# Side-chain changes in a minibinder against a DUF1425 protein

The target was a DUF1425 domain-containing protein from Alcaligenaceae.

Target sequence: MKYRYSVCASALLMGLAGVSAAQAPSRVVMCDMTLAPESALQVQDDASREGAVVEGVTLIDLPNGMKAVQFSIRNARDPKPFGTILRVRYTVQWFDDCGRRIANGAQVLDGLALDPQRQELIQSTAMAPQATRAFVRIYVEN

Starting binder: GALRRFRGGYDLDEDDFIAIWLGYDYLVAQGLIERDPGASDEERVRAARRLRRRRPRRLRRALRRYRRRTDPDLFRAFRRLIR

Predicted complex (target, then binder):
């Protein structure tokens, strides 16, 4: 683990035999440009401008080693007869630590029809342990 | 009607927003942009365009490395958006 913060040193040392060989083989580098961990979840909430309240969009670790996205959504429109049903859809797309798309990782659920003031809790689970980053889009279907 | 538009009247699809997210995060991880946690997608694109204006060679080198590590479609979308 004694790096001088030089990515170029890794490239320059490719031809050198045995420099830190006993230490290097134990480390697996999937990508030299690993995205920052604090950006593992991106949310595109297109529903809040349409009378929804989206809360608590989080990326959680499950006991089985998979990740899941969890959030709540509520139709914040007034009770009937003034408030109307919201038809909401969401998608979750999964990526690995390097920002590569997980094959067939997109998850599209059918729309939710929420009566005024109705709330639902949503959880969407990754299909593979490599799926560690998520893009979540929540929108109102017209 | 769920997709957003900005700059030039182009319709942006979901992959465009993903490309902004991942591309911006990559430039932050490389130390080329200071992360603004509250930045909108448009502000993230503007930050990358400022980087291109101020340090074009540095951005070009970073994008060459990024291209090798990300999906080709997401890379092309990001490059197009920050042009």
């Amino acid at each position: 683990m004694k790096y001088r913060y030089s990515v170029c040193a890794s490239a320059l040392l490719m031809g050198l035999a045995g420099v830190s060989a006993a230490q290097a083989p134990s480390r697996v580098v999937m990508c030299d440009m690993t995205l920052a961990p604090e950006s593992a979840l991106q949310v595109q909430d297109d529903a809040s401008r349409e009378g929804a309240v989206v809360e608590g969009v989080t990326l959680i670790d499950l006991p089985n080693g998979m990740k899941a996205v969890q959030f709540s959504i509520r139709n914040a429109r007034d009770p009937k007869p003034f408030g109307t049903i919201l038809r909401v859809r969401y998608t979750v797309q999964w990526f690995d630590d390097c920002g590569r798309r997980i094959a067939n990782g997109a998850q599209v659920l059918d729309g939710l029809a929420l009566d005024p003031q109705r709330q639902e809790l949503i959880q969407s689970t990754a299909m593979a342990p490599q799926a560690t980053r998520a893009f979540v889009r929540i929108y109102v279907e017209n | 009607g769920a997709l957003r538009r900005f700059r030039g009247g182009y319709d942006l699809d979901e992959d465009d927003f993903i490309a902004i997210w991942l591309g911006y995060d990559y430039l932050v991880a490389q130390g080329l942009i200071e992360r603004d946690p509250g930045a909108s997608d448009e502000e993230r694109v503007r930050a990358a365009r400022r980087l291109r204006r101020r340090r074009p060679r540095r951005l070009r080198r970073a994008l060459r490395r990024y291209r090798r590590r990300t999906d080709p479609d997401l890379f092309r979308a990001f490059r197009r958006l920050i042009r």

All structures and binding effects described here were computed rather than measured.

## Round 1: R to M at position 65, R to E at position 69

With these two changes in helix 3, the binder's predicted grip neither tightened nor loosened. M65 only grazed the target's D32. E69 kept a backbone hydrogen bond to target R100, packed against C31 and bonded to the backbone of D32, but it also put two negative charges close together, which may have cancelled the gain. The starting design remained the template, the best design so far and the basis for the next change.

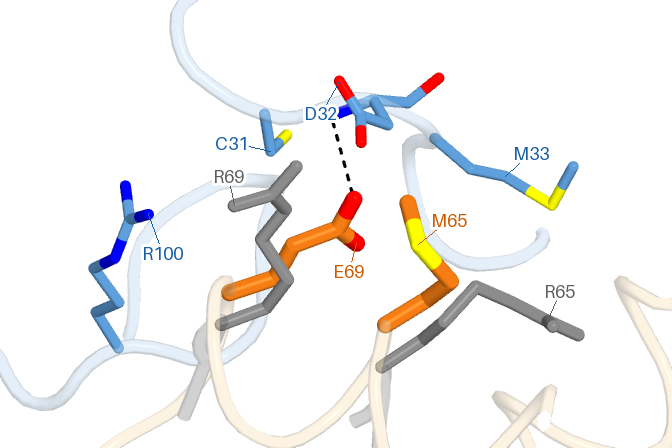
R to M at position 65 and R to E at position 69, with old side chains gray, new ones orange, and target C31, D32, M33 and R100 blue. Dashes in these pictures mark polar contacts in a single prediction; the description keeps to bonds found in a majority of the models.

## Round 2: W to F at position 21, D to P at position 41

When this pair entered the template, predicted binding was greatly weakened, and both changes were dropped. In helix 1, W21 had lain against target Q42, F95, R133, A134 and F135 and hydrogen-bonded to the backbone of S39. The binder's D41, in helix 2, had no stable contact. The variant could not be placed reliably on the target. Phenylalanine is smaller and lacks tryptophan's ring NH, a plausible cause, although the proline may have contributed.

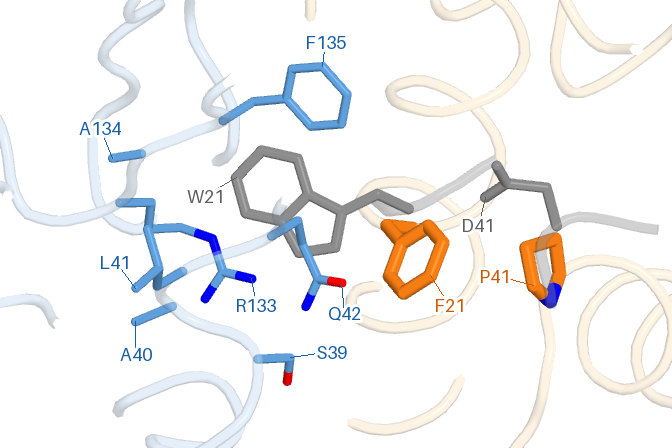
W to F at position 21 and D to P at position 41, with target residues including S39, Q42 and F135.

## Round 3: L to I at position 22

Carrying isoleucine at this helix 1 position, the binder was predicted to bind more readily. The side chain kept its contact with target G99 and traded F95 for L35. Elsewhere, binder Y26 reached target L35, binder R35 hydrogen-bonded to target S39, and binder R65 formed a salt bridge with target D32. Isoleucine is leucine's size but branches nearer the backbone, so shape probably made the difference. This variant became the template.

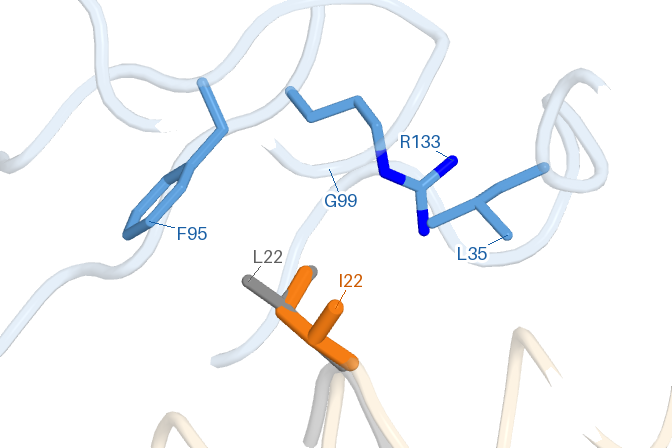
L to I at position 22, with target L35, F95, G99 and R133.

## Round 4: D to N at position 41, Y to W at position 66

For these changes, binding was expected to fall, so neither was kept. Binder N41 lost the aspartate's faint contact with target Q42, while position 66, in helix 3, had no lasting contact with either side chain. The contacts did little to explain the decline.

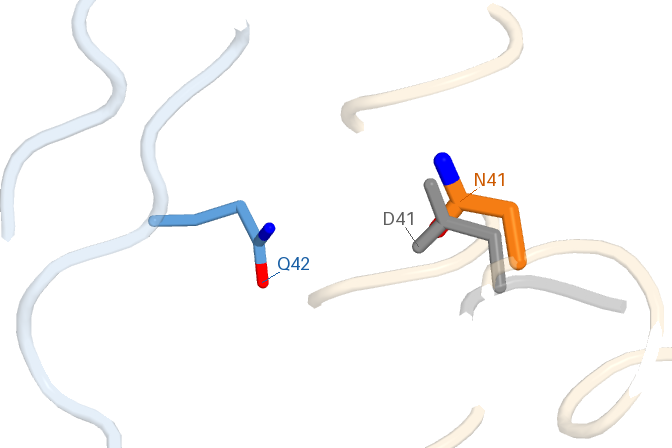
D to N at position 41, with target Q42.

## Round 5: R to H at position 69, R to E at position 76

Modelled binding held steady with this pair, and the template stayed. In that template, R69 formed a salt bridge with target D32. H69 packed against target C31 instead, and the binder's R68 took over the bridge, perhaps compensating. Position 76, in helix 4, did not engage the target before or after.

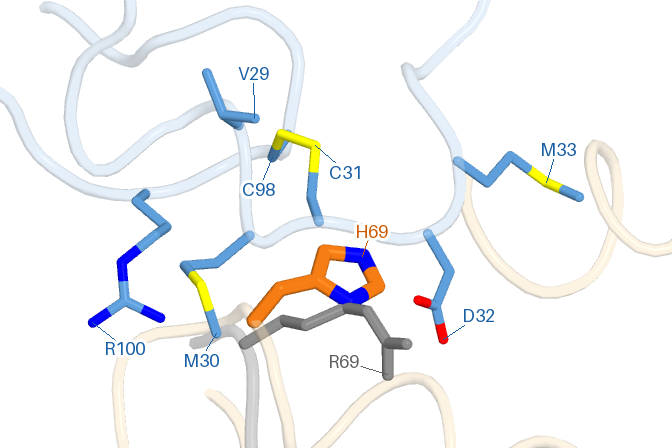
R to H at position 69, with target residues including C31, D32 and R100.

## Round 6: A to K at position 62

With lysine at this helix 3 position, predicted affinity fell, and the change was discarded. Neither residue made a persistent target contact. However, binder I22 shifted from target L35 to F95, binder Y26 also left L35, and binder A29 left target M33, although binder R69 regained its backbone bond to target R100. The lysine may have acted indirectly, by altering how helix 1 sat.

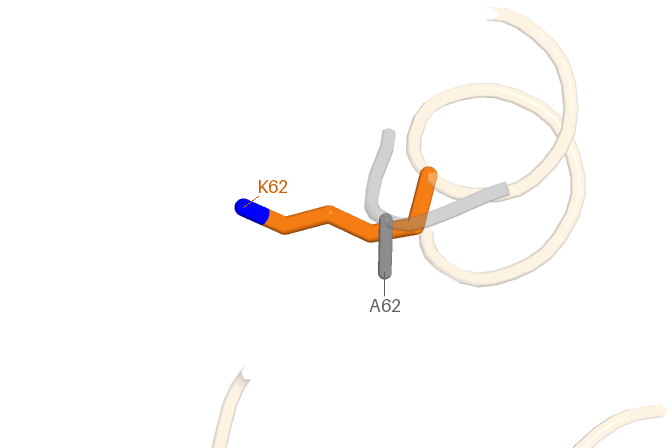
A to K at position 62, with no target residue near enough to draw.

## Round 7: R to K at position 35, R to Q at position 69

The computed grip of this variant tightened, and it became the template. In a binder loop, K35 replaced arginine's hydrogen bond to target S39 with a salt bridge to E38. Binder Q69 gave up the bridge to target D32, but packed against C31 and C98, hydrogen-bonded to the backbones of D32, M33 and C98, and made a backbone bond to R100. Binder Y26 also gained a hydrogen bond to target D32.

Glutamine's amide both donates and accepts hydrogen bonds, which likely suited the backbone of these target loops. This round alone could not divide the credit between the two changes.

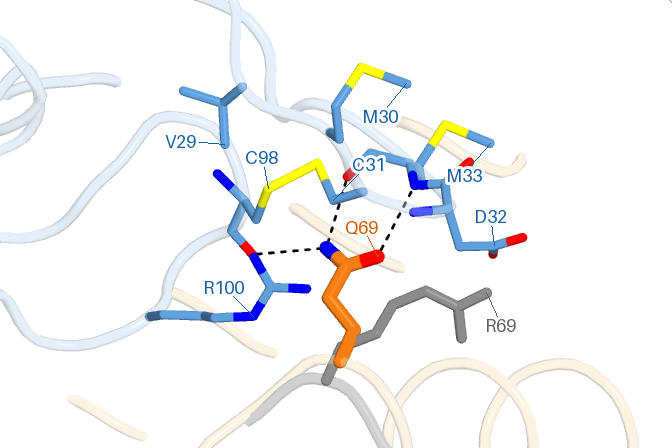
R to Q at position 69, with target residues including C31, D32, M33 and C98.

## Round 8: E to I at position 14, W to D at position 21

Introducing these helix 1 changes severely weakened predicted binding, and they were set aside. E14 had hydrogen-bonded to target Q93, touched F135 and paired with R137, while the binder's W21 had filled a broad site around target F95 and F135. No trustworthy bound arrangement emerged. Isoleucine cannot form a salt bridge and aspartate offers little nonpolar surface, so either change could have done harm.

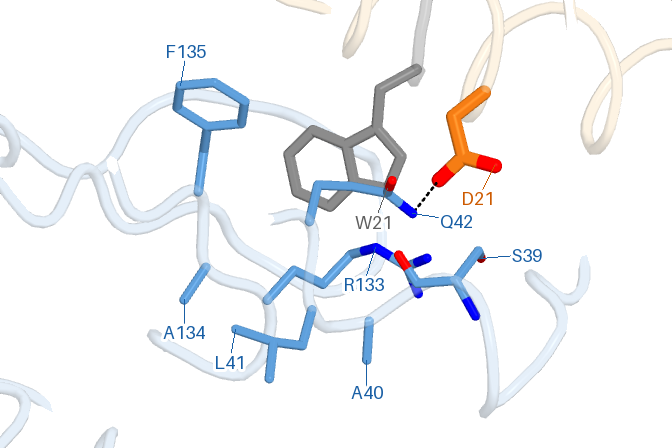
W to D at position 21, with target residues including S39, Q42, R133 and F135.

## Round 9: F to E at position 17

Given glutamate at this helix 1 position, the binder was predicted to bind as before. E17 rested against target Q44 and F135 just as phenylalanine had, suggesting that this contact did not require an aromatic ring. The template kept F17.

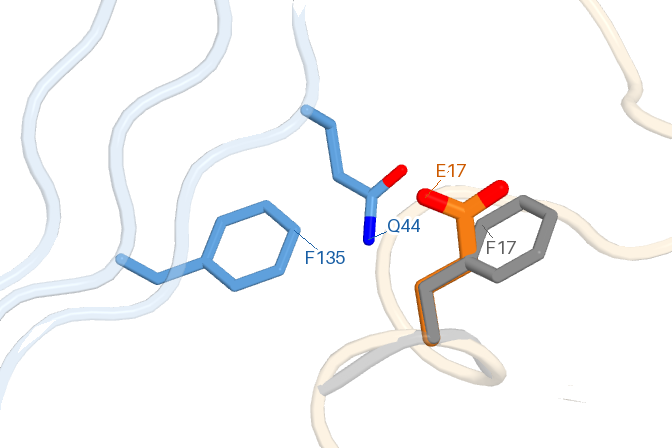
F to E at position 17, with target Q44 and F135.

## Round 10: L to S at position 3

For serine in the binder's N-terminal loop, binding was expected to hold. L3 had leaned on target R137, whereas S3 found no regular partner, so that packing apparently contributed little. The change was not carried forward.

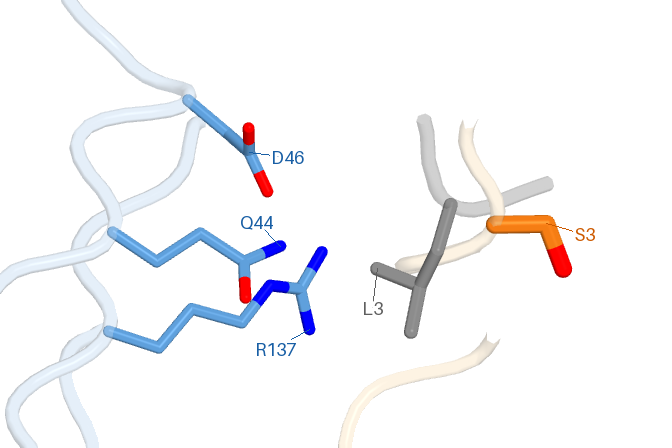
L to S at position 3, with target Q44, D46 and R137.

## Round 11: F to Y at position 17, I to R at position 22

Predicted binding deteriorated sharply with this pair, and the template stood. Y17 preserved the contacts with target Q44 and F135. R22, however, lost the packing against target L35 and G99 and brought a positive charge near R133. Among other shifts, binder D25 lost its salt bridge to that same arginine, and binder W21 and Y26 lost some packing. Repulsion and poor fit at position 22 seemed the likelier cause, though that change was not tested alone.

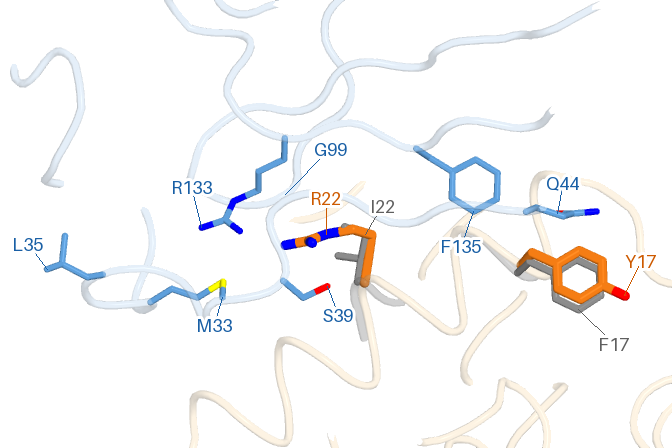
F to Y at position 17 and I to R at position 22, with target residues including L35, Q44, R133 and F135.

## Round 12: E to K at position 14

With this charge reversal, computed affinity fell, and E14 was retained. Lysine made none of glutamate's contacts with target Q93, F135 and R137, and the salt bridges from binder K35 and R65 disappeared too. A positive side chain was presumably a poor partner for the target's R137.

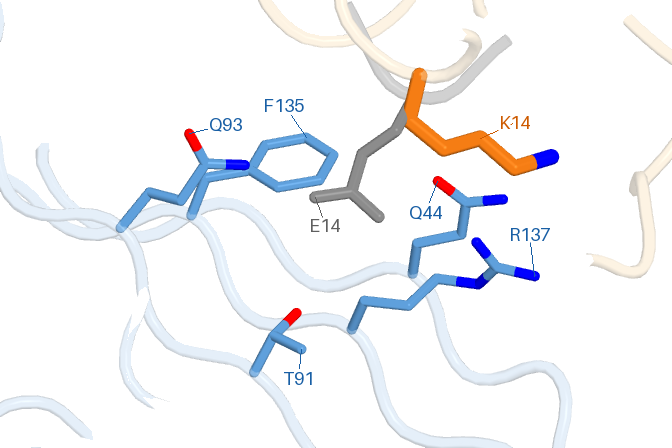
E to K at position 14, with target residues including Q93, F135 and R137.

## Round 13: Q to L at position 69

The leucine variant's predicted grip loosened greatly, so the template kept Q69. Only the backbone bond to target R100 survived at this position, and binder Y26 and A29 lost contacts with the target loop carrying D32, M33 and L35. Leucine is similar in size to glutamine but has no amide, so this single change pointed to the side chain's hydrogen bonds as important.

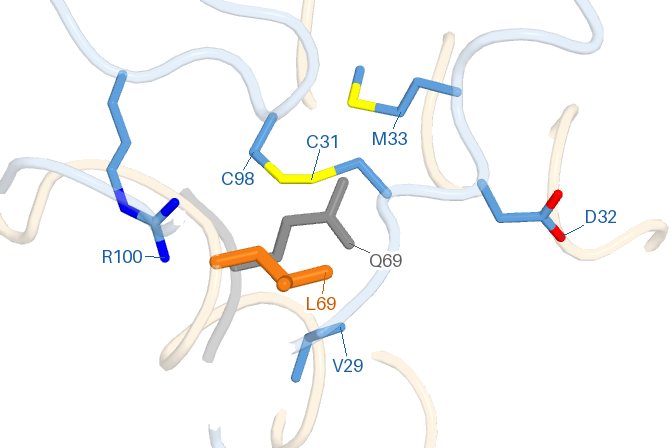
Q to L at position 69, with target residues including D32, M33, C98 and R100.

## Round 14: L to V at position 3, E to D at position 14

Placing these changes in the template left modelled binding essentially unchanged, and they were not adopted. V3 lost touch with target R137, and binder Q69 with target C31. D14 gave up the hydrogen bond to target Q93 but kept the F135 contact and the R137 salt bridge. Together with round 12, this suggested that charge mattered more than length at position 14.

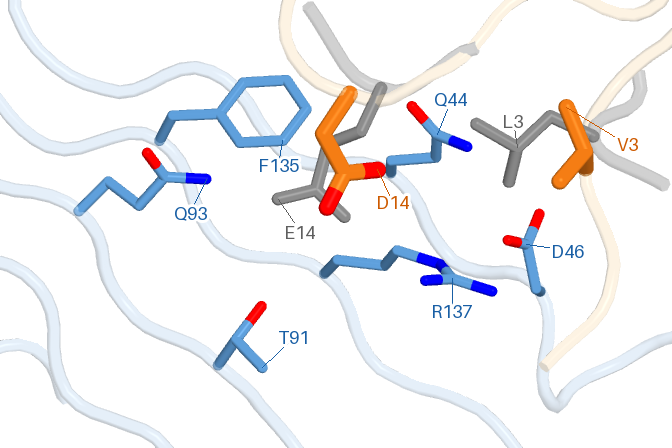
L to V at position 3 and E to D at position 14, with target residues including Q93, F135 and R137.

## Round 15: Q to M at position 69, D to Q at position 71

Bearing these changes, the binder was predicted to bind less readily, and neither was kept. M69, like leucine, retained only the backbone bond to target R100. In the following binder loop, Q71 kept aspartate's packing against target R101, adding a bond to its backbone and a contact with R100. Those additions may have softened the loss of the amide at position 69.

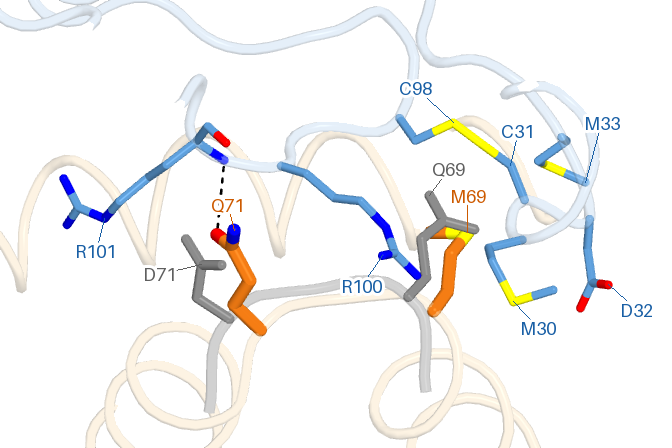
Q to M at position 69 and D to Q at position 71, with target residues including C98, R100 and R101.

## Round 16: W to I at position 21

For this single change, binding was expected to fall steeply, and W21 stayed. Isoleucine reached only target Q42 and F135, losing the bond to the S39 backbone and the packing against A40, L41, F95, R133 and A134. Binder F17 also came away from target F135. In keeping with rounds 2 and 8, the site appeared to need tryptophan's broad ring and perhaps its NH, beyond simple hydrophobicity.

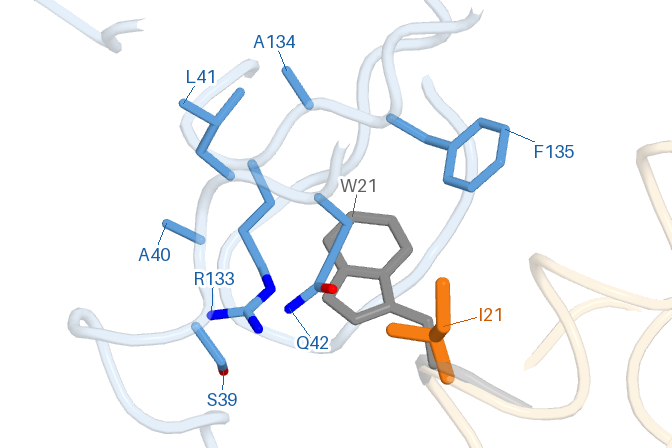
W to I at position 21, with target residues including S39, Q42, R133 and F135.

## Round 17: A to F at position 29, Q to G at position 69

Computed binding deteriorated greatly with this pair, which was dropped. In helix 1, F29 met target D32, whereas alanine had met M33. G69 kept only the backbone bond to target R100, and binder D25 and Y26 both left target L35. Removing glutamine probably hurt again, though the bulkier residue at position 29 may have shared the blame.

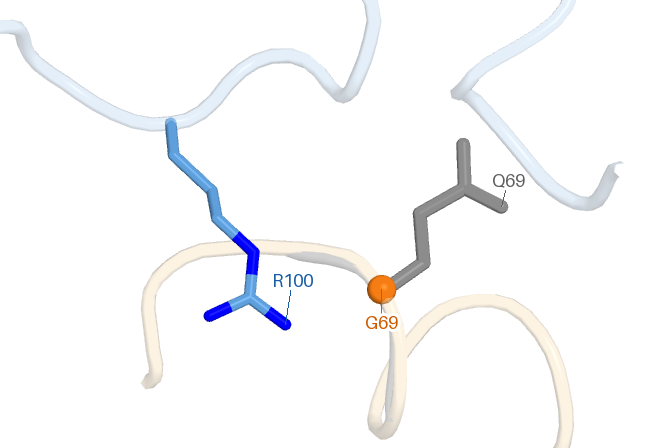
Q to G at position 69, with the old binder overlaid on the new pose and target R100 drawn.

## The resulting design

The best design came from round 7 and was predicted to bind far better than the start. It carried L to I at position 22, R to K at position 35 and R to Q at position 69.

Final binder: GALRRFRGGYDLDEDDFIAIWIGYDYLVAQGLIEKDPGASDEERVRAARRLRRRRPRRLRRALRRYRRQTDPDLFRAFRRLIR

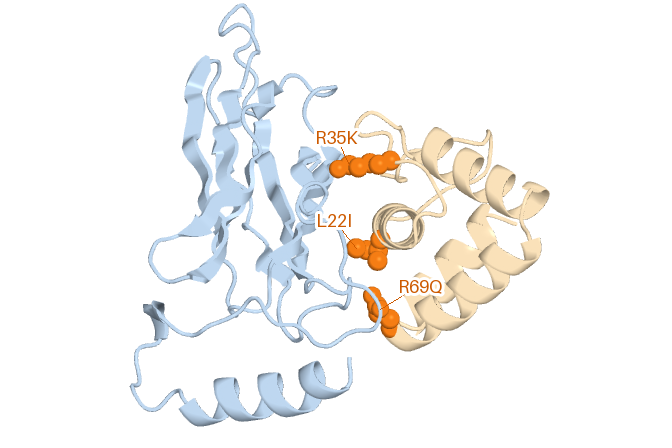
The whole final complex, with the target pale blue, the binder pale orange and the side chains that differ from the start as orange spheres.

## What this target wanted from a binder

The predictions favored two anchors on the binder: tryptophan at position 21, spread over the target's strands around F95 and F135, and glutamine at position 69, bonded to the target's loop backbone at D32, M33 and C98. They also favored isoleucine at position 22, against target L35 and G99, and an acidic residue at position 14, facing target R137. Lysine at position 35 paired with target E38, though its own contribution was never isolated. Binder positions 3 and 17 appeared more tolerant.

The predictions argued against smaller side chains at position 21, nonpolar residues or glycine at position 69, and positive charges at positions 14 and 22, near the target's arginines. They also disfavored lysine at position 62, even though it made no lasting contact with the target.